A phenylalanine on an exposed strand of the target, an N-acetyltransferase from Actinomycetes, is the landmark of the site covered by this 87-residue helical minibinder.

Target sequence: MTDDNRTNDPAANGDRDRDENETPVRDDNRAIPGDREIEVRDELENNRFALVVDEEYAGFAYYEKFTGMRDFTHTEIEGAFEGQGLSKILIKEALDQAIIAGDEIVATCPAVRRFIRKNPEYRDRVRVNE

Starting binder: NLSFEEIARRVIEKFEREARVMKEHISLFYSEDQLLELVIFMIRNLRKTPEFRAIAGSPEVMERFREILSRYFPGEMTERMMEVLSQ

The predicted pose of the binder on its target:
């Protein structure tokens, strides 16, 4: 009989690889994960640097601003963006932008402390290291 | 153009907020010696601002700074901080 159960229908499983496998971009494979647009914005009104990936918020580096310095207090990466090395990008750019703005760095955030330990070129701009 | 009184009010209010955050938040992560270093650094930067320079000659303003610091920090730290602020 032709009335069998199609529960293994590839379309029902949400597997779309059939279409993507047939995308004949053999010579033009430009849609790779490393081509995403990444930006770090200083959102002063929210006391944070925002990591933006393809126009989507992917994480934040929060700070408290004091006269002459910023204390980086908390860093987070959104769950969908974890495990991609984005935390280092966010922290590096946040430190660089804060320094360009004329602020010294204070780091109560463990992730930022760890980054500075691994990147000692920042120590000249850090108050009270370690 | 802001008046002396308005400049003093803005500087003092900002200083009080920053001193409060130093005591209530930053102190949880650093020793007292490190906290003193951070507050002194903040004070040295405050002293460089045109706004502070405009009001620093007023004994009443300086006494207001002492009142704020003594609210948040021990007497010996307050005296060290005031020594720097008054340079």
């Amino acid at each position: 009989m032709t009335d069998d159960n199609r529960t293994n229908d590839p379309a029902a499983n949400g597997d779309r690889d059939r279409d993507e496998n047939e995308t004949p971009v053999r010579d033009d494979n430009r849609a790779i994960p490393g081509d995403r647009e990444i930006e770090v914005r200083d959102e002063l009104e929210n006391n944070r640097f925002a990591l933006v990936v393809d126009e989507e918020y992917a994480g934040f580096a929060y700070y408290e601003k004091f006269t002459g310095m910023r204390d980086f207090t908390h860093t987070e990466i959104e769950g969908a963006f974890e495990g991609q090395g984005l935390s280092k990008i966010l922290i590096k750019e946040a430190l660089d932008q804060a320094i360009i703005a004329g602020d010294e760095i204070v780091a109560t955030c463990p992730a930022v402390r760890r980054f500075i330990r691994k990147n000692p070129e920042y120590r000249d701009r850090v108050r009270v290291n370690e | 153009n802001l008046s002396f009184e308005e400049i003093a009010r803005r500087v003092i209010e900002k200083f009080e907020r920053e001193a409060r955050v130093m005591k209530e938040h930053i102190s949880l992560f650093y020793s007292e010696d490190q906290l003193l270093e951070l507050v002194i650094f903040m004070i040295r930067n405050l002293r460089k601002t045109p706004e502070f320079r405009a009001i620093a000659g007023s004994p009443e303003v300086m006494e207001r700074f002492r009142e704020i610091l003594s609210r948040y920090f021990p007497g010996e730290m307050t005296e060290r901080m005031m020594e720097v602020l008054s340079q």

All structures are predictions, and each ranking comes from a computed assessment of the interface, with nothing measured.

At the start, binder residues Glu18, Val21, Met22 and Ile26 of helix 1 and Met42 of helix 2 gather around target Phe66. Binder Tyr30, Leu38 and Phe41 cover an adjoining nonpolar patch formed by target Met69, Val106 and Val128. Every replacement is in the binder, and each trial is compared with the parent sequence, meaning the best design so far.

## Trial 1

The variant p.Lys14Trp/p.Phe29Gln/p.Met42Gln ranks far lower than the parent sequence. Originally, binder Lys14 grazes target Thr67, while Phe29 and Met42 rest against target Thr108 and Phe66, respectively. The variant cannot be placed reliably on the target. Polar glutamines may be poor substitutes for this nonpolar packing, but the bulky tryptophan could also contribute.

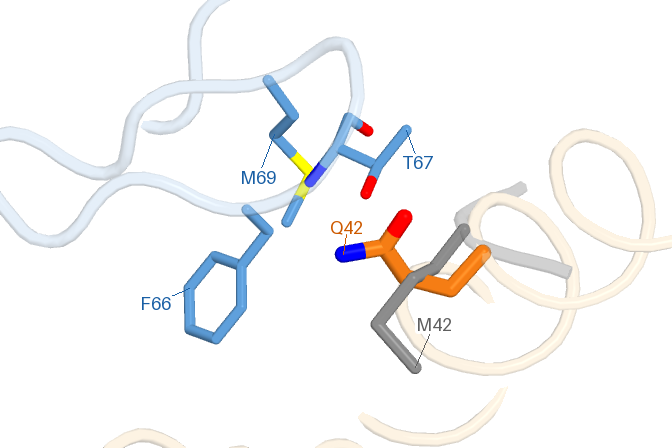
Replacement p.Met42Gln, with the old side chain in gray, the new one in orange, and target Phe66, Thr67 and Met69 in blue. These views use one predicted model apiece and draw its polar contacts as dashes; only those that persist from model to model count as bonds in the text.

## Trial 2

With p.Leu38Gln/p.Met42Arg, the design ranks far lower. These helix 2 positions normally cover target Met69, Val106, Val128 and Phe66, and no dependable arrangement of the complex emerges after the change. Burying an amide and a positive charge against such hydrophobic side chains is probably costly.

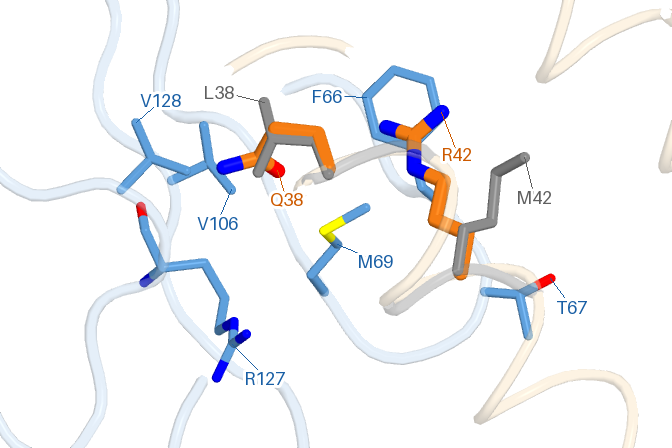
Replacements p.Leu38Gln/p.Met42Arg, overlaid on the parent pose beside target Phe66, Met69, Val106 and Val128.

## Trial 3

The pair p.Glu37Gln/p.Met42Leu ranks about level with the parent sequence and is not kept. On helix 2, position 37 gives up its salt bridge to target Arg127 and its contact with Val128. Binder position 42 shifts from target Phe66 to Thr67 and Met69, and binder Asn45 gains a hydrogen bond to the target Thr67 backbone. Either the salt bridge matters little or the gains offset its loss.

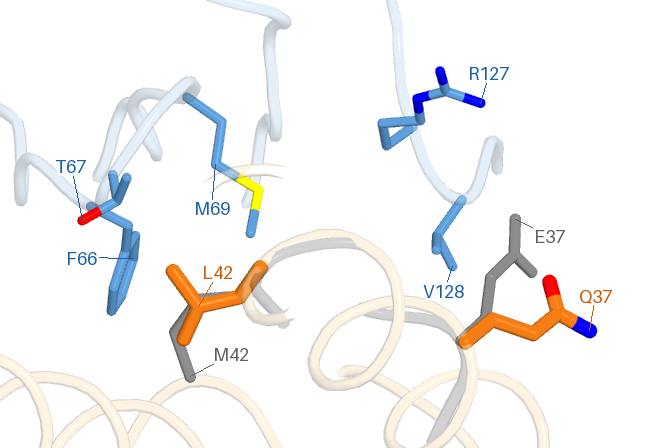
Replacements p.Glu37Gln/p.Met42Leu with target Phe66, Thr67, Met69, Arg127 and Val128.

## Trial 4

Combining p.Lys14Ser/p.Ile26Val/p.Leu38Val gives a much lower rank. Each side chain shrinks: binder Ser14 has no lasting contact, Val26 keeps target Phe66 but loses Asp71, and Val38 keeps target Met69 but loses Val106 and Val128. Binder Tyr30 also loses its hydrogen bond to the target Ala107 backbone. The shorter residues may together leave the interface underfilled.

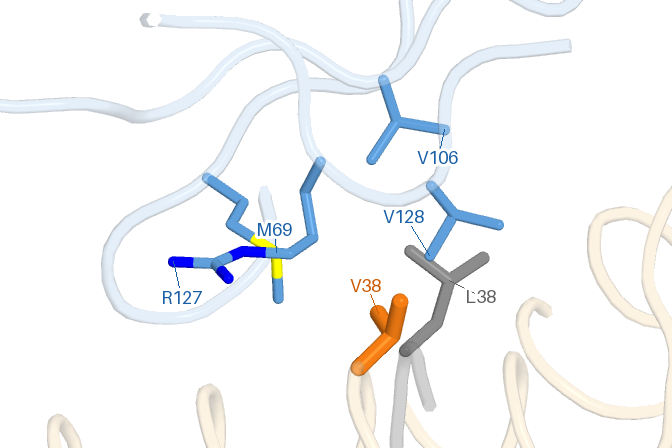
Replacement p.Leu38Val with target Met69, Val106, Arg127 and Val128.

## Trial 5

The design carrying p.Met22Arg/p.Phe29Met/p.Phe41Tyr ranks far lower. In the parent sequence these positions meet target Phe66, Thr108 and the Met69, Glu104 and Arg127 cluster, respectively; the variant's placement is too uncertain to assign contacts. A charged arginine against the target Phe66 ring is a plausible liability, though it is not tested alone.

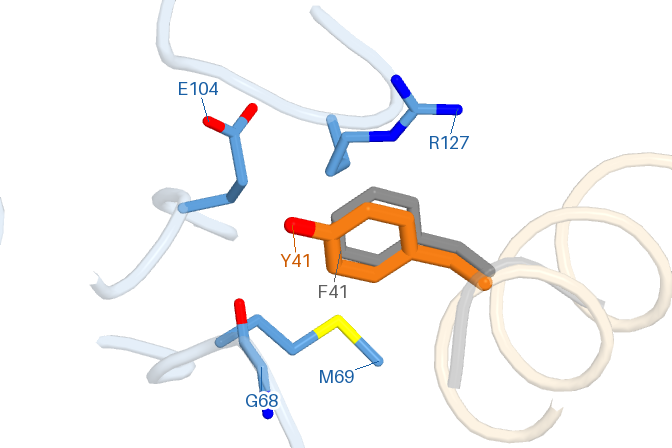
Replacement p.Phe41Tyr, superimposed on the parent pose near target Met69, Glu104 and Arg127.

## Trial 6

Introducing p.Tyr30Thr/p.Leu38Phe lowers the rank sharply. From the loop after helix 1, binder Tyr30 ordinarily spans target Val106, Thr108 and Val128, sharing the valines with binder Leu38. The variant yields no trustworthy complex. Threonine likely lacks the tyrosine's reach, and a rigid ring at position 38 may crowd the patch.

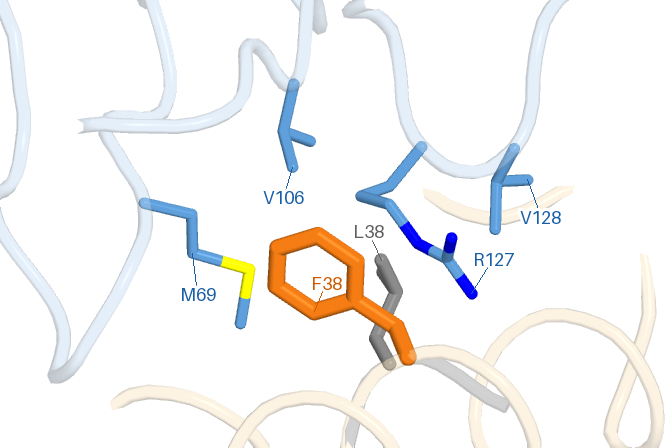
Replacement p.Leu38Phe, overlaid on the parent pose with target Met69, Val106 and Val128.

## Trial 7

On helix 1, p.Glu18Ile/p.His25Phe ranks far lower. Binder Glu18 hydrogen bonds to both the backbone and side chain of target Thr67, whereas binder His25 only brushes target Asp71, Thr73 and Thr108. How the variant docks is unresolved. An isoleucine side chain cannot form those bonds, which may account for part of the drop.

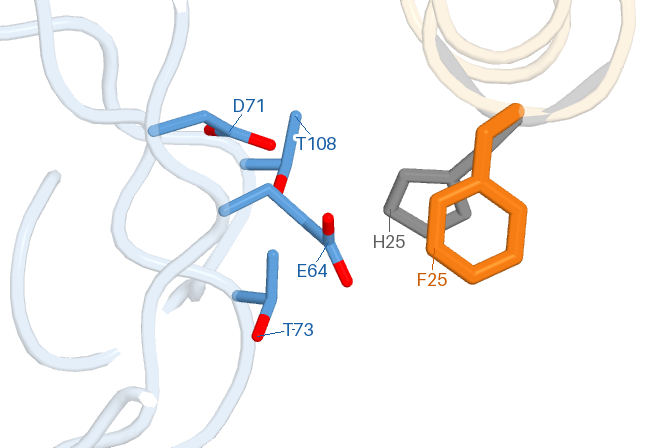
Replacement p.His25Phe, set on the parent pose near target Glu64, Asp71, Thr73 and Thr108.

## Trial 8

The variant p.Val21Ile/p.Leu38Ile ranks far lower than the parent sequence. Binder Ile21 retains target Phe66 and adds Glu64, while binder Ile38 touches target Met69, Val106 and Val128 just as leucine does. The contacts do not explain the result. Isoleucine branches closer to the backbone than leucine, so a poorer fit on helix 2 is one possibility.

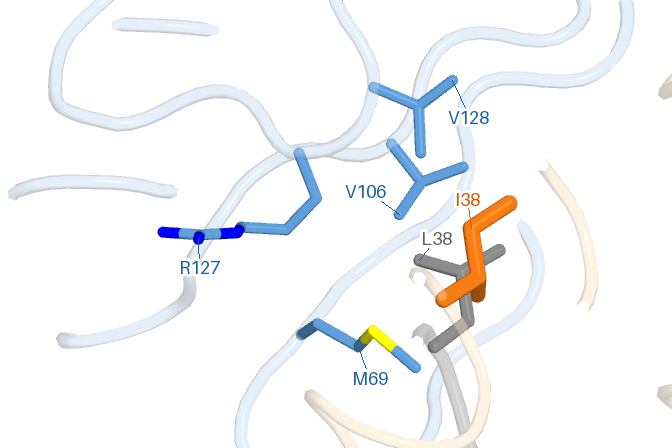
Replacement p.Leu38Ile beside target Met69, Val106, Arg127 and Val128.

## Trial 9

With p.Glu18Asp/p.Ile26Met/p.Tyr30His, the binder ranks lower. Its shorter Asp18 still touches target Phe66 but no longer bonds to Thr67, and its His30 retains only target Val128. Binder Met26 adds target Val106, and binder Arg17 forms a salt bridge with target Glu64. These gains apparently fail to repay the lost reach at positions 18 and 30.

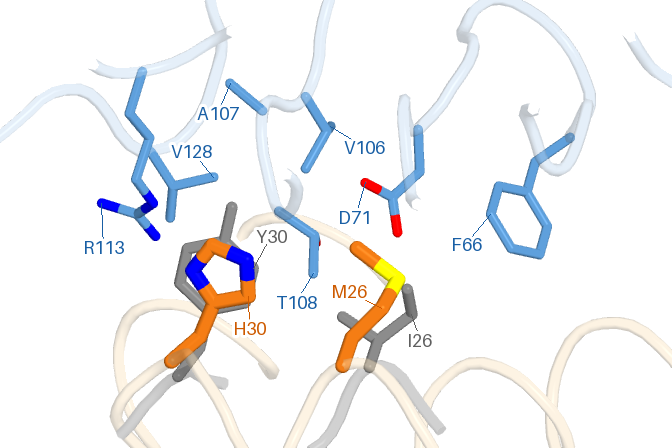
Replacements p.Ile26Met/p.Tyr30His with target Phe66, Asp71, Val106, Thr108 and Val128.

## Trial 10

A lower rank follows p.Ile26Ser/p.Gln34His. Binder Ser26 loses hold of target Phe66 and Asp71, while His34 on helix 2 keeps target Val128 and adds a hydrogen bond to Asn129. Binder Tyr30 trades its contacts with target Val106, Ala107 and Val128 for a hydrogen bond to Asp71. A sizeable nonpolar residue at position 26 may therefore help seat the tyrosine.

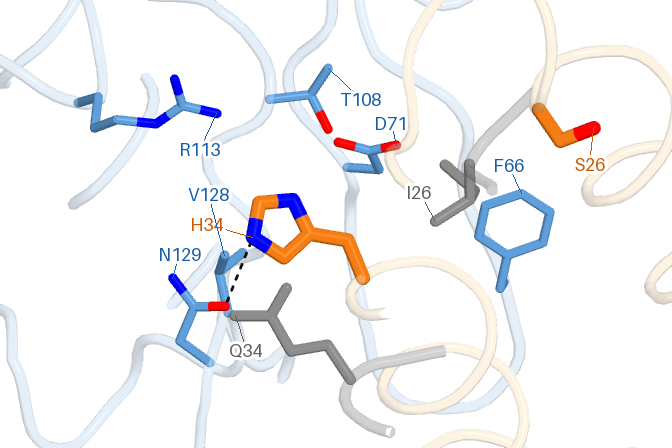
Replacements p.Ile26Ser/p.Gln34His with target Phe66, Asp71, Val128 and Asn129.

## Trial 11

The pair p.Glu18Arg/p.Phe41Tyr ranks far lower. It reverses the charge of the binder residue bonded to target Thr67 and adds a hydroxyl to the ring lying on target Met69, Glu104 and Arg127. No credible docking results. Arginine cannot accept hydrogen bonds as glutamate does, but Tyr41, also present in trial 5, may share responsibility.

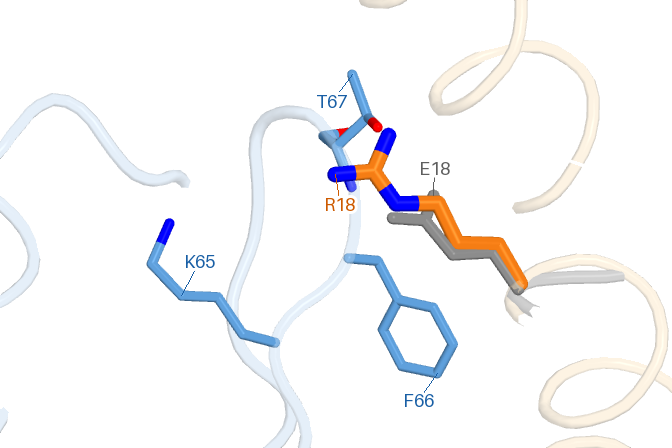
Replacement p.Glu18Arg, overlaid on the parent pose by target Lys65, Phe66 and Thr67.

## Trial 12

After p.Glu18Tyr/p.Tyr30Glu, the design ranks much lower, and its position on the target is uncertain. The exchange puts a ring where the binder's carboxylate bonds to target Thr67, and a charge where its ring covers target Val106 and Val128. Both placements seem chemically mismatched.

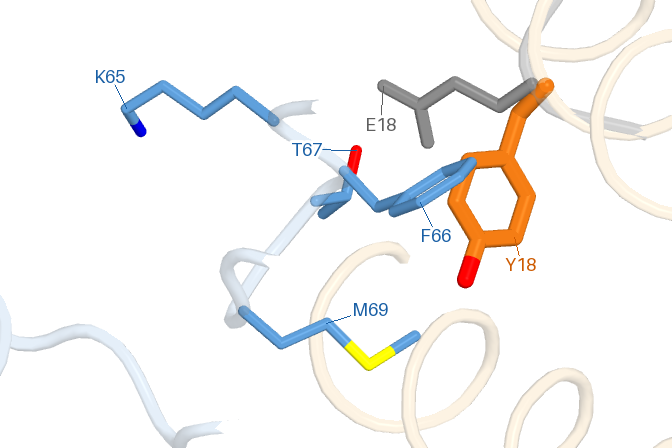
Replacement p.Glu18Tyr, superimposed on the parent pose near target Phe66, Thr67 and Met69.

## Trial 13

The combination p.Met22Trp/p.Tyr30Leu ranks far lower, with no well-defined complex. Tryptophan may be too large for the space binder Met22 fills against target Phe66. Leucine keeps position 30 hydrophobic, but offers neither the broad ring nor a hydroxyl for the target Ala107 backbone.

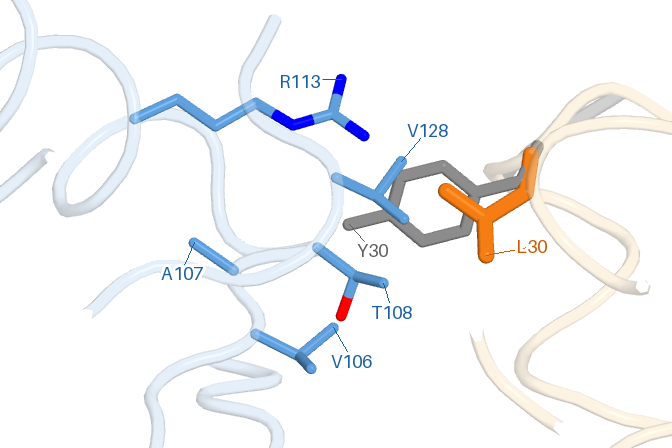
Replacement p.Tyr30Leu, set on the parent pose with target Val106, Ala107, Thr108 and Val128.

## Trial 14

The variant p.Val21Ile/p.Pro59Gly ranks higher and becomes the parent sequence. The longer binder Ile21 reaches target Glu64 as well as Phe66, and binder Leu38 gains contact with target Arg127. Position 59, in helix 4, makes no lasting target contact before or after. Added packing is a reasonable explanation, although glycine could act through the fold. Because Ile21 also occurs in trial 8, that earlier drop now points toward Ile38.

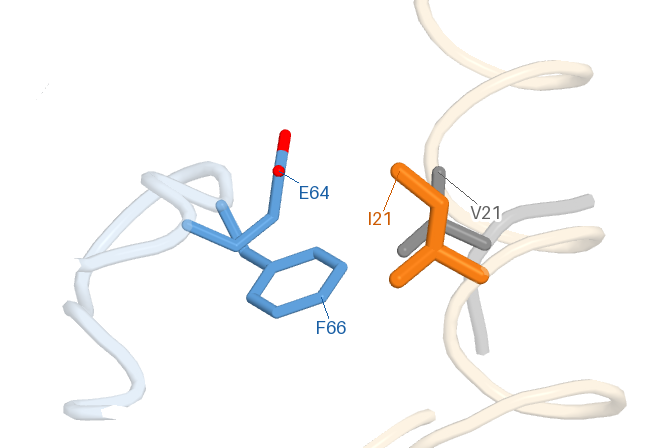
Replacement p.Val21Ile with target Glu64 and Phe66.

## Trial 15

With p.Phe41Gln/p.Thr49Arg/p.Met62Ile, the design ranks higher, and all three replacements carry forward. Binder Gln41 stays against target Met69 and Glu104 but leaves Gly68 and Arg127. The binder's loop residue Arg49 newly skims target Thr67, while position 62 in helix 4 remains out of contact.

Binder Tyr30 moves its hydrogen bond from target Ala107 to Thr108, binder Asn45 bonds to the target Thr67 backbone, and binder Glu37 loses its salt bridge. An amide may suit the charged edge near target Glu104, but its contribution is not isolated.

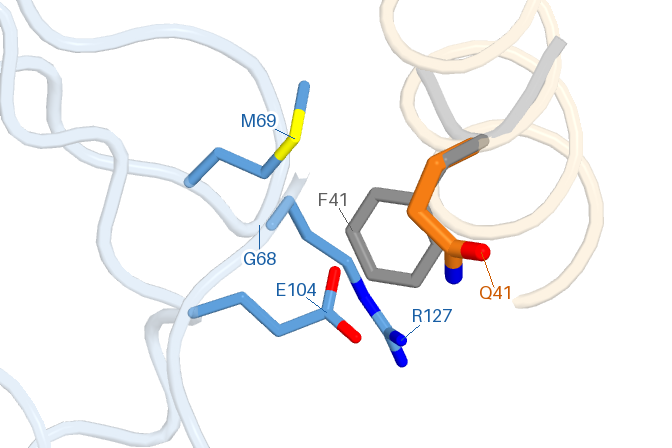
Replacement p.Phe41Gln with target Gly68, Met69, Glu104 and Arg127.

## Trial 16

The pair p.Ile26Leu/p.Met42Leu ranks higher and is retained. Binder Leu26 keeps target Phe66 and releases Asp71, while binder Leu42 keeps target Met69 and exchanges Phe66 for Thr67. Binder Leu38 loses target Val106, so the contacts offer no clear reason for the rise. Leucine's shape and helix preference may help, though Leu42 brings no net gain alongside Gln37 in trial 3.

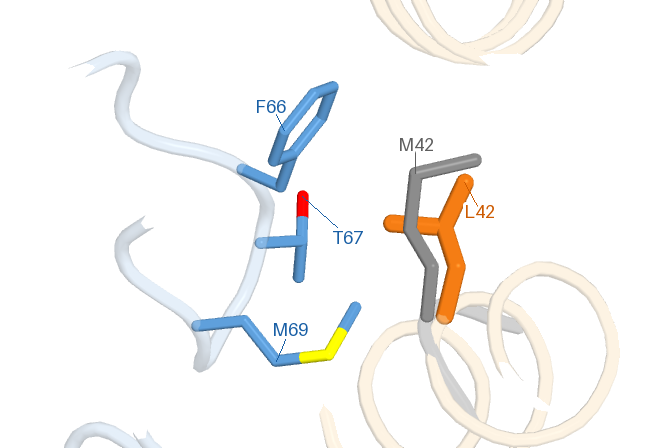
Replacement p.Met42Leu with target Phe66, Thr67 and Met69.

## Resulting design

The best design carries p.Val21Ile/p.Ile26Leu/p.Phe41Gln/p.Met42Leu/p.Thr49Arg/p.Pro59Gly/p.Met62Ile. It ranks far higher than the start, and its interface is predicted with confidence.

Final binder: NLSFEEIARRVIEKFEREARIMKEHLSLFYSEDQLLELVIQLIRNLRKRPEFRAIAGSGEVIERFREILSRYFPGEMTERMMEVLSQ

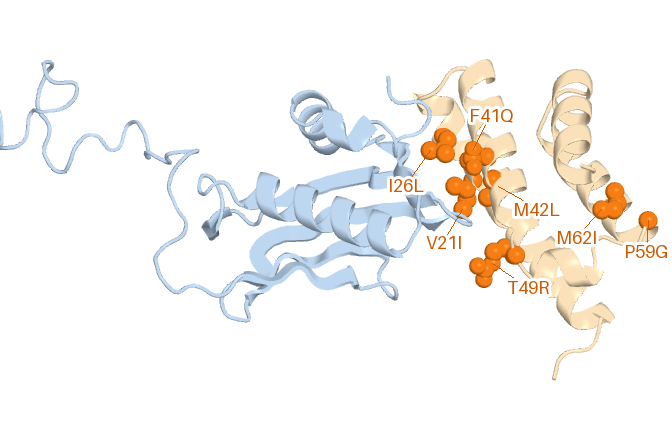
The final complex, with the target in pale blue, the binder in pale orange and side chains that differ from the start as orange spheres.

## What the predictions favor

The predictions favor medium-sized nonpolar side chains around target Phe66 and Met69, supplied by binder Ile21, Met22, Leu26 and Leu42. Binder Tyr30 covers target Val106 and Val128 while hydrogen bonding to Thr108, and binder Leu38 also rests on Val128. Polar residues line the edge: binder Glu18 and Asn45 bond to the target's Thr67 loop, binder Gln41 to target Glu104, and binder Arg17 pairs with target Glu64. The salt bridge to target Arg127 appears dispensable.

Every variant altering binder Glu18, Met22, Tyr30 or Leu38 ranks lower, although always in company with other replacements. For predicted binding, the safer course is to keep these residues and to avoid shortened side chains, new charges or larger rings at the nonpolar center of the interface.